# Refining a minibinder against adenylate kinase

Our target is adenylate kinase from Bacteroidales, an enzyme that transfers phosphate between adenine nucleotides.

Here is its sequence, possibly a single domain: MKRAIVIGCPGAGKSTFSRKLSAKTGFPLHYLDMIWHLPDRTTLSREEFVERLQGIMSGDQWIIDGNYLHTLPMRLNRCDTVFFFDLPLDLCLAGAEERFGKRREDMPWTDNEMNPEFRQWIVDFPTQQLPVIRKLLSERINDVNVFTFRSRTEADNFIANLENLI

And here is our 79-residue starting minibinder: RFLSKEEISAFFRFQMWYYGGYYPTVNSQEVREIINRAFAEGKSIEEALEEAAAYFREKGLSEHQIEFLLEDLREFLNQ

Folding the sequences together gives this model.
């Protein structure tokens, strides 16, 4: 494992896993939310976002956390490993709700309450994002290592076993 | 030609899950009303998009965000 992406349902625990993975491997961690969003709540241009992402992916070792599905094909072309968080929806909603009002390392600003549109976006994940993710991953099954976590315990066990290998 | 309530809602949900376009100050039905009113007045797609752009600026979107949304809306409206 040299070049990893971390994807899955919002609130599933991706950023927590990504930080632990970075700490154990020494690989630089990049949050797509921290690249896309600016502190003034605007964003980069689409072209600037892709350029920044391509610059990161030119390196030999990295962890990239985030969905941003329009860029998933290019990340899959460069990564050797995928960590896919496929948790039950109710756990993802609960995890997302727990984070509101708190400073987050993976966002340049803080939201105090879950916006109903953002909640609906999470609710829609199984019908909107998940089919696209599964299709793209299925096209790479022969040349990318995919680790699917259906619980936070499975993710924690992976980190524990990785430490034993080092 | 005219946008349904479902069409504009699906457009903004797609912006969110595919591109990460999160616009909490924008009401999708207000965008629909602006565009449909322009069409009812005989205005072009570009004229309708200029009115939507003014709305997006009022809602605090940056010029890059507006340009991004207008480009995708233009393509959506031409389908």
């Amino acid at each position: 494992m040299k070049r990893a992406i971390v994807i899955g349902c919002p609130g599933a625990g991706k950023s927590t896993f990504s930080r632990k993975l970075s700490a154990k491997t020494g690989f630089p961690l990049h949050y797509l939310d921290m690249i896309w969003h600016l502190p003034d709540r605007t964003t980069l241009s689409r072209e600037e976002f892709v350029e920044r992402l391509q610059g990161i992916m030119s390196g030999d070792q990295w962890i990239i956390d985030g969905n941003y599905l329009h860029t998933l094909p290019m990340r899959l072309n460069r990564c050797d490993t995928v960590f896919f968080f496929d948790l039950p929806l109710d756990l993802c909603l609960a995890g997302a709700e727990e984070r509101f009002g708190k400073r987050r390392e993976d966002m340049p600003w803080t939201d105090n309450e879950m916006n109903p549109e953002f909640r609906q976006w999470i609710v829609d994940f199984p019908t909107q994002q998940l089919p696209v993710i599964r299709k793209l991953l299925s096209e790479r099954i022969n040349d990318v290592n995919v680790f699917t976590f259906r619980s936070r315990t499975e993710a924690d066990n992976f980190i524990a076993n990785l430490e034993n290998l080092i | 030609r005219f946008l349904s309530k479902e069409e504009i809602s699906a457009f903004f949900r797609f912006q969110m899950w595919y591109y990460g376009g999160y616009y909490p100050t924008v009401n999708s039905q207000e965008v629909r009303e602006i565009i449909n009113r322009a069409f009812a007045e005989g205005k072009s797609i570009e004229e309708a998009l200029e009115e939507a752009a003014a709305y997006f600026r009022e809602k605090g979107l940056s010029e890059h965000q507006i340009e991004f949304l207008l480009e995708d809306l233009r393509e959506f409206l031409n389908q």

The site on the target combines aromatic and aliphatic side chains, including W36, L69, H70, W109, F118 and W121, with polar ones such as T42, R46, D124 and Q128. Nobody has made or tested these binders, so every structure and outcome is a prediction.

Each candidate modifies the best design so far, which we call the template. Throughout, mutated residues belong to the binder, and the partners they touch belong to the target.

## 1. Y19H

We begin in helix 1, where Y19 rests against target H70. Y19H is predicted to bind worse, and no reliable binding mode emerges. Perhaps the smaller, more polar ring covers H70 less well.

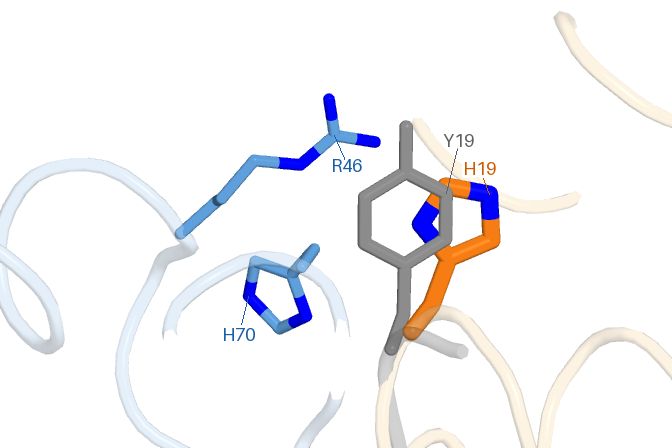
Y19H with target R46 and H70; the old side chain is gray, the new one orange and target residues blue. These views use one predicted model apiece and draw its polar contacts as dashes; the discussion ignores those that don't recur across predictions.

## 2. M16F and D72E

M16F changes a helix 1 methionine lying against target W121, while D72E changes a helix 4 residue with no lasting partner. This candidate is predicted to bind better and becomes the template. F16 reaches both F118 and W121, and E72 stays unengaged. Added hydrophobic packing is plausible, though neither mutation is isolated.

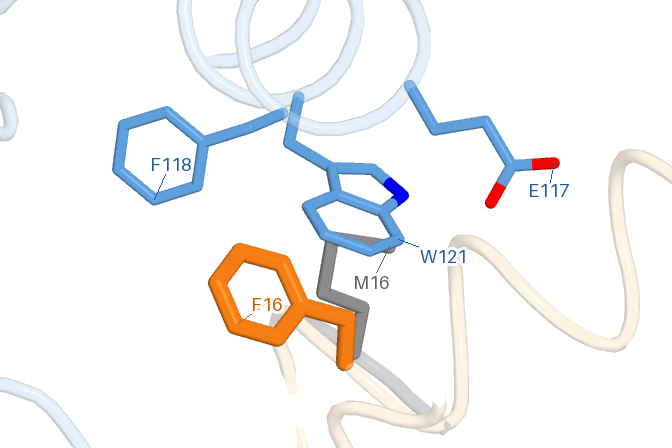
M16F with target E117, F118 and W121.

## 3. Y22T and Y23R

Now take Y22T and Y23R, in a loop. Y22 contacts target W109 and W121 and hydrogen-bonds to N115, while Y23 grazes R46. The pair is predicted to be very damaging, leaving the binder's placement uncertain. Threonine may be too short to replace the ring.

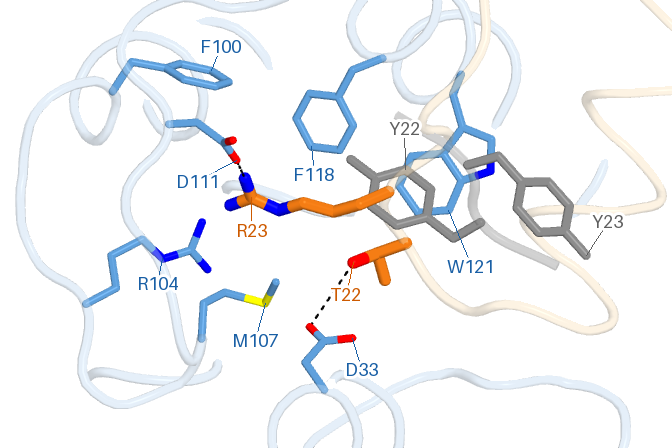
Y22T and Y23R, the old binder overlaid on the new pose, with target residues including D111, F118 and W121.

## 4. F16L

F16L removes the ring touching target F118 and W121. It is predicted to be tolerated, with little change, and the template keeps F16. Leucine retains only W121, suggesting that the F118 contact is dispensable.

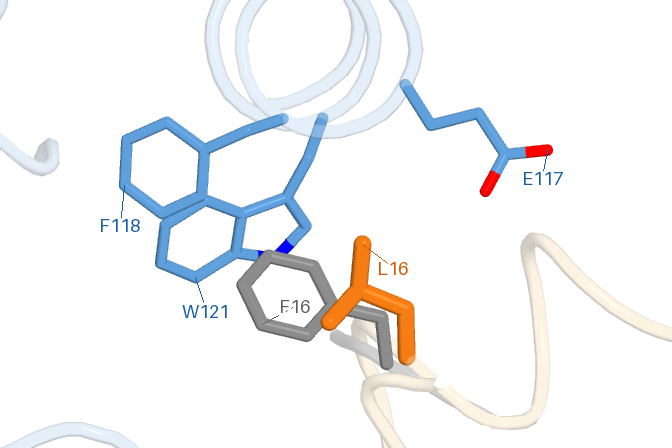
F16L with target E117, F118 and W121.

## 5. Y18H and Y19E

In helix 1, Y18 meets target L69 and H70 through packing and backbone hydrogen bonds, and Y19 leans on R46 and H70. With Y18H and Y19E, the candidate is expected to be a much weaker binder. Its position is unresolved, possibly because polar replacements sacrifice the tyrosines' broad packing surface.

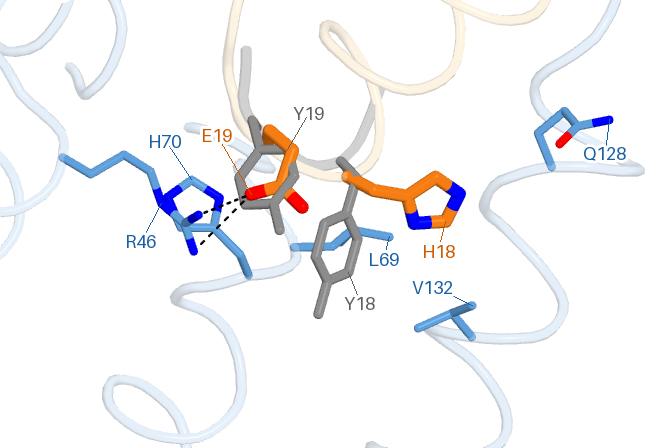
Y18H and Y19E with target R46, L69, H70, Q128 and V132.

## 6. R13H, Y19L and G60N

R13H replaces a helix 1 arginine that touches target W121 and forms a salt bridge with D124. Y19L removes the ring on R46 and H70, and G60N alters a loop glycine brushing T42. The result is far inferior by the score. With no dependable structure, lost charge pairing and ring packing are only suspects.

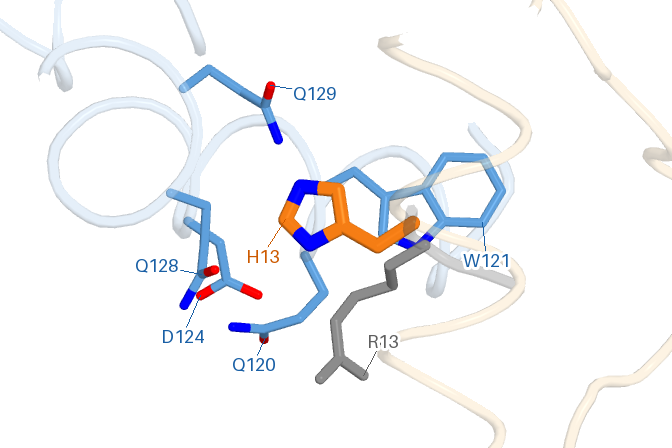
R13H with target Q120, W121, D124, Q128 and Q129.

## 7. F68Q

Over in helix 4, F68 lies against target R46. F68Q is predicted to boost binding, and we carry it forward. Glutamine keeps that contact. Elsewhere, binder R13 adds packing against D124 and Q128, and binder W17 trades L69, Q128 and V132 for P10. These shifts offer no clear explanation.

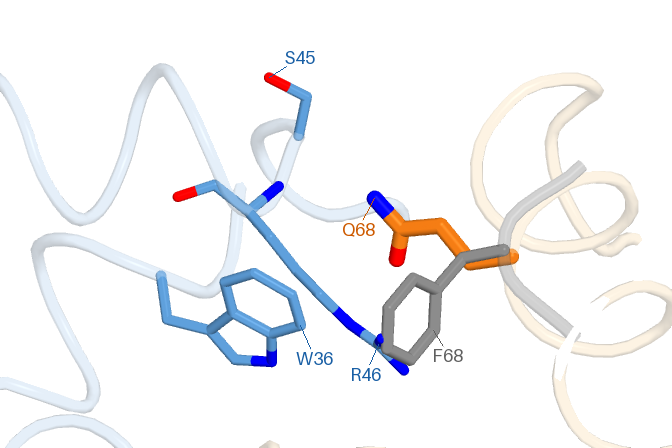
F68Q with target W36, S45 and R46.

## 8. Y18T, Y19R and P24I

Y18T and Y19R replace the tyrosines covering target L69, H70 and R46, while P24I changes a loop proline skimming N115. Together they are predicted to diminish binding sharply, and no trustworthy pose remains. Besides the lost rings, arginine might be repelled by R46.

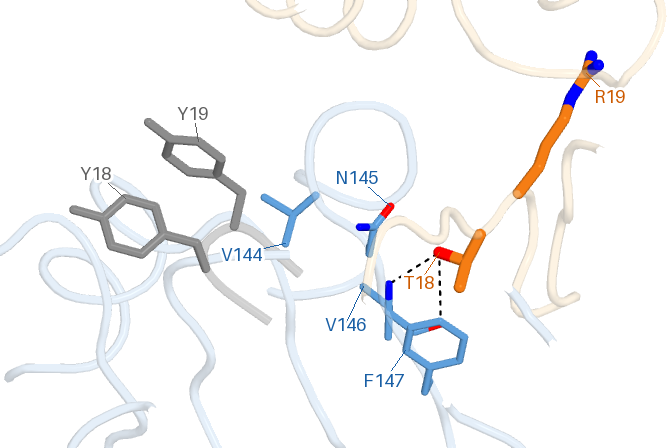
Y18T and Y19R, the old binder overlaid on the new pose, with target V144, N145, V146 and F147.

## 9. F16W, W17M and Y22W

Consider W17 in helix 1. It touches target P10, W121, F125 and Q129, and hydrogen-bonds to Q129 and the backbones of L69 and W121. F16 contacts F118 and W121, while Y22 contacts W109 and F118 and bonds to D111. Combining F16W, W17M and Y22W is predicted to be highly damaging. The new contacts are uncertain; methionine may underfill its space, or the new tryptophans may crowd theirs.

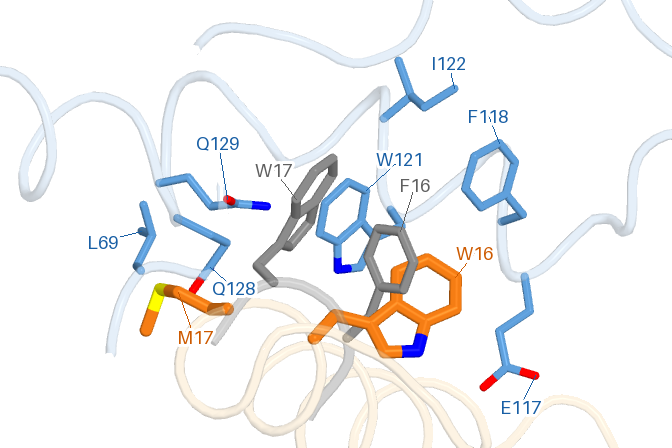
W17M and F16W with target residues including L69, F118, W121 and Q129.

## 10. F12I and W17M

Here W17M, replacing that same tryptophan, accompanies F12I, at a helix 1 residue only glancing off target W121. The candidate is predicted to bind far worse and finds no convincing placement. Since F12 has so little contact, suspicion falls on W17M, although F12I could disturb the binder's fold.

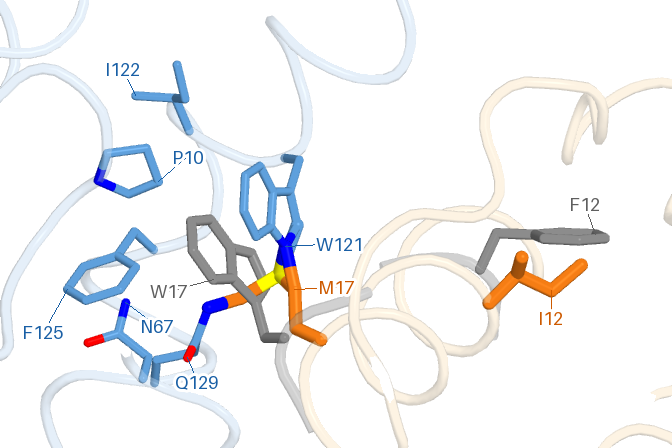
W17M and F12I with target residues including P10, W121, F125 and Q129.

## 11. T25S and Q65E

T25S changes a loop residue with no stable partner, and Q65E changes a helix 4 glutamine resting on target T42. The pair is inferior by the score. S25 remains free, while E65 keeps T42 and adds a hydrogen bond to the T43 backbone. Binder R13 swaps packing against W121, D124 and Q128 for Q120, which may offset that gain.

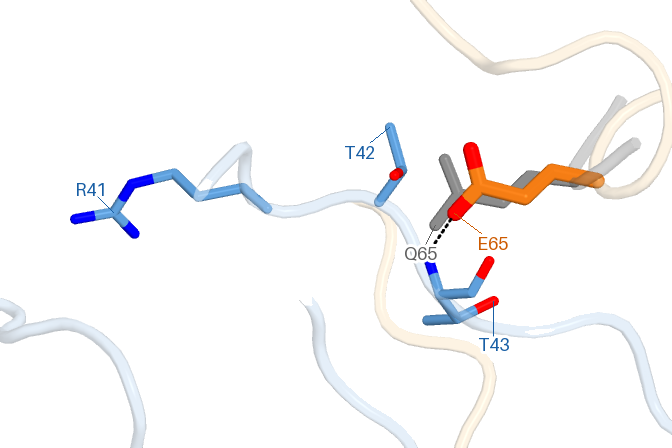
Q65E with target R41, T42 and T43.

## 12. Y19L and N27H

Y19L puts leucine where tyrosine meets target R46 and H70, and N27H alters a loop residue just reaching E117. This is expected to be a far weaker binder, with no well-defined interface. If Y19L is responsible, hydrophobicity alone may not suffice there.

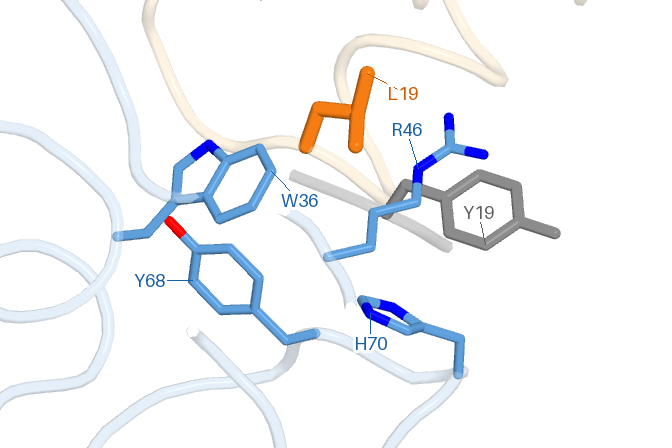
Y19L with target W36, R46, Y68 and H70.

## 13. R13K, Q15F and Q65I

R13 lies against target W121, D124 and Q128, with its salt bridge to D124. Its helix 1 neighbor Q15 grazes R46, and Q65 touches T42. With R13K, Q15F and Q65I, the candidate is predicted to bind much worse and cannot be placed reliably. Lysine preserves the charge, so altered geometry or the new hydrophobic groups may matter.

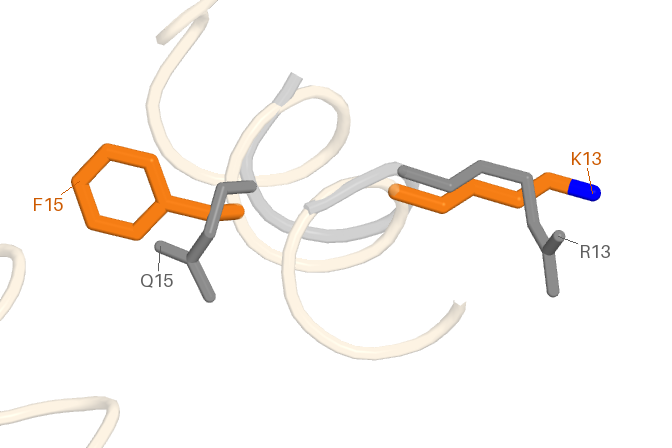
R13K and Q15F, the old binder overlaid on the new pose, with no target residue near enough to draw.

## 14. Y19V, Q65E and E75R

Y19V shortens the side chain on target R46 and H70, Q65E places a charge by T42, and E75R reverses an unengaged charge in helix 4. The set is predicted to diminish binding greatly. No clear arrangement survives, perhaps because valine lacks tyrosine's reach and suits helices poorly.

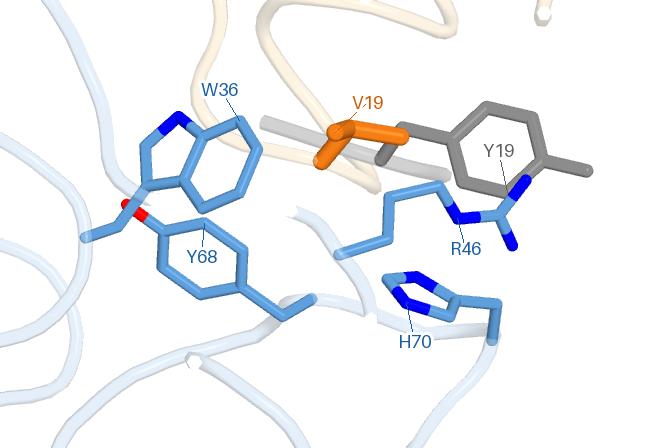
Y19V with target W36, R46, Y68 and H70.

## 15. Y19D and Y22F

Y19D exchanges the ring on target R46 and H70 for an acid. Y22F removes the hydroxyl from a residue that touches W109 and F118 and hydrogen-bonds to D111. The candidate is far inferior by the score, with its contacts undetermined. Lost packing and lost hydrogen bonding could both contribute.

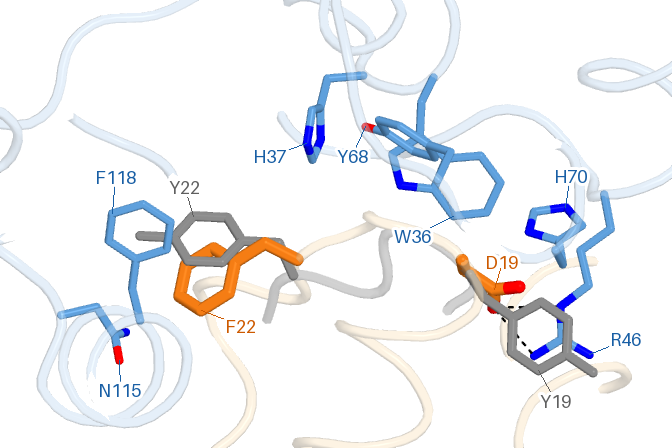
Y22F and Y19D with target residues including R46, H70, N115 and F118.

## 16. Q65E

What about Q65E alone, at the glutamine touching target T42? It is predicted to bind worse. E65 keeps T42 and hydrogen-bonds to the side chain and backbone of T43. Binder R13 loses packing against D124 and Q128, while binder W17 returns from P10 to L69, Q128 and V132. The new bonds may not repay the cost of stripping water from a charge.

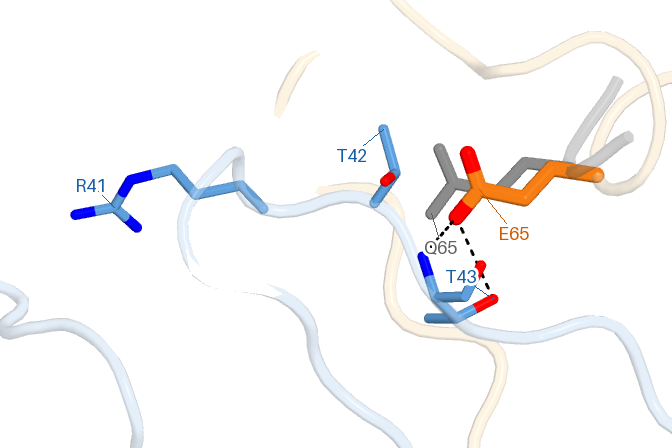
Q65E with target R41, T42 and T43.

## 17. S28H, Q65E and Q68W

S28H replaces a helix 2 serine hydrogen-bonded to target E117, while Q65E and Q68W change the glutamines on T42 and R46. The combination is predicted to be advantageous and becomes the template. H28 only brushes E117, E65 bonds to T43, and W68 rests on R46. Binder W17 gains L69 and a hydrogen bond to Q128, while binder R13 loses packing.

Tryptophan's broad ring may suit arginine, but no mutation earns individual credit. Since Q65E alone is unfavorable, its companions apparently outweigh or alter its effect.

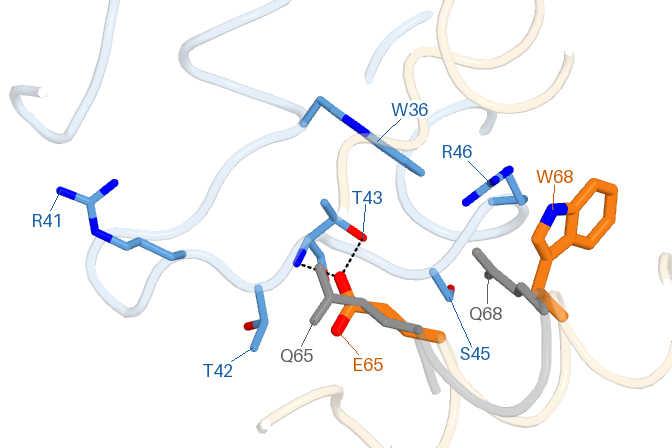
Q65E and Q68W with target residues including T42, T43 and R46.

## 18. E65D

E65D shortens the acid that touches target T42 and bonds to T43. This candidate is expected to be a weaker binder. D65 gives up both threonines for a salt bridge with R46, to which binder Y23 also hydrogen-bonds. Glutamate's reach toward the threonines seems worth more here than the charge pair.

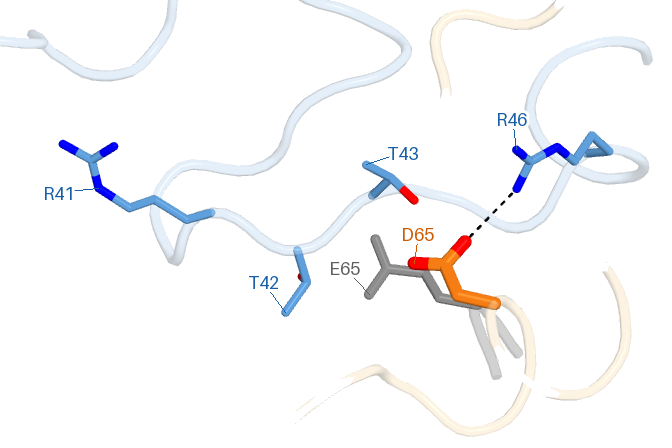
E65D with target R41, T42, T43 and R46.

## What this target wants

Our best design is candidate 17, carrying M16F, S28H, Q65E, F68W and D72E. It is predicted to bind far better than the start, through a confidently modelled interface.

Its sequence is: RFLSKEEISAFFRFQFWYYGGYYPTVNHQEVREIINRAFAEGKSIEEALEEAAAYFREKGLSEHEIEWLLEELREFLNQ

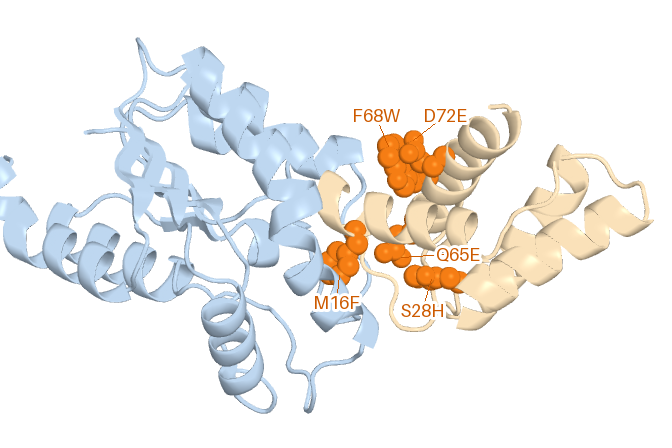
The final complex, with the target pale blue, the binder pale orange and side chains that differ from the start as orange spheres.

The predictions favor an aromatic cluster around the end of binder helix 1. W17 meets target L69, Q128, Q129 and V132, Y18 holds L69 and H70, Y19 covers H70, and Y22 reaches W109. Binder position 16 accepts phenylalanine or leucine against W121, and binder G20 bonds through its backbone to W36. In helix 4, the favored combination places tryptophan against target R46 and glutamate by T42 and T43, together with H28 in helix 2.

The predictions argue against introducing that glutamate alone or shortening it to aspartate. Above all, they favor keeping binder R13, W17, Y18, Y19 and Y22: every candidate replacing any of them fares worse, although only Y19 is ever changed on its own.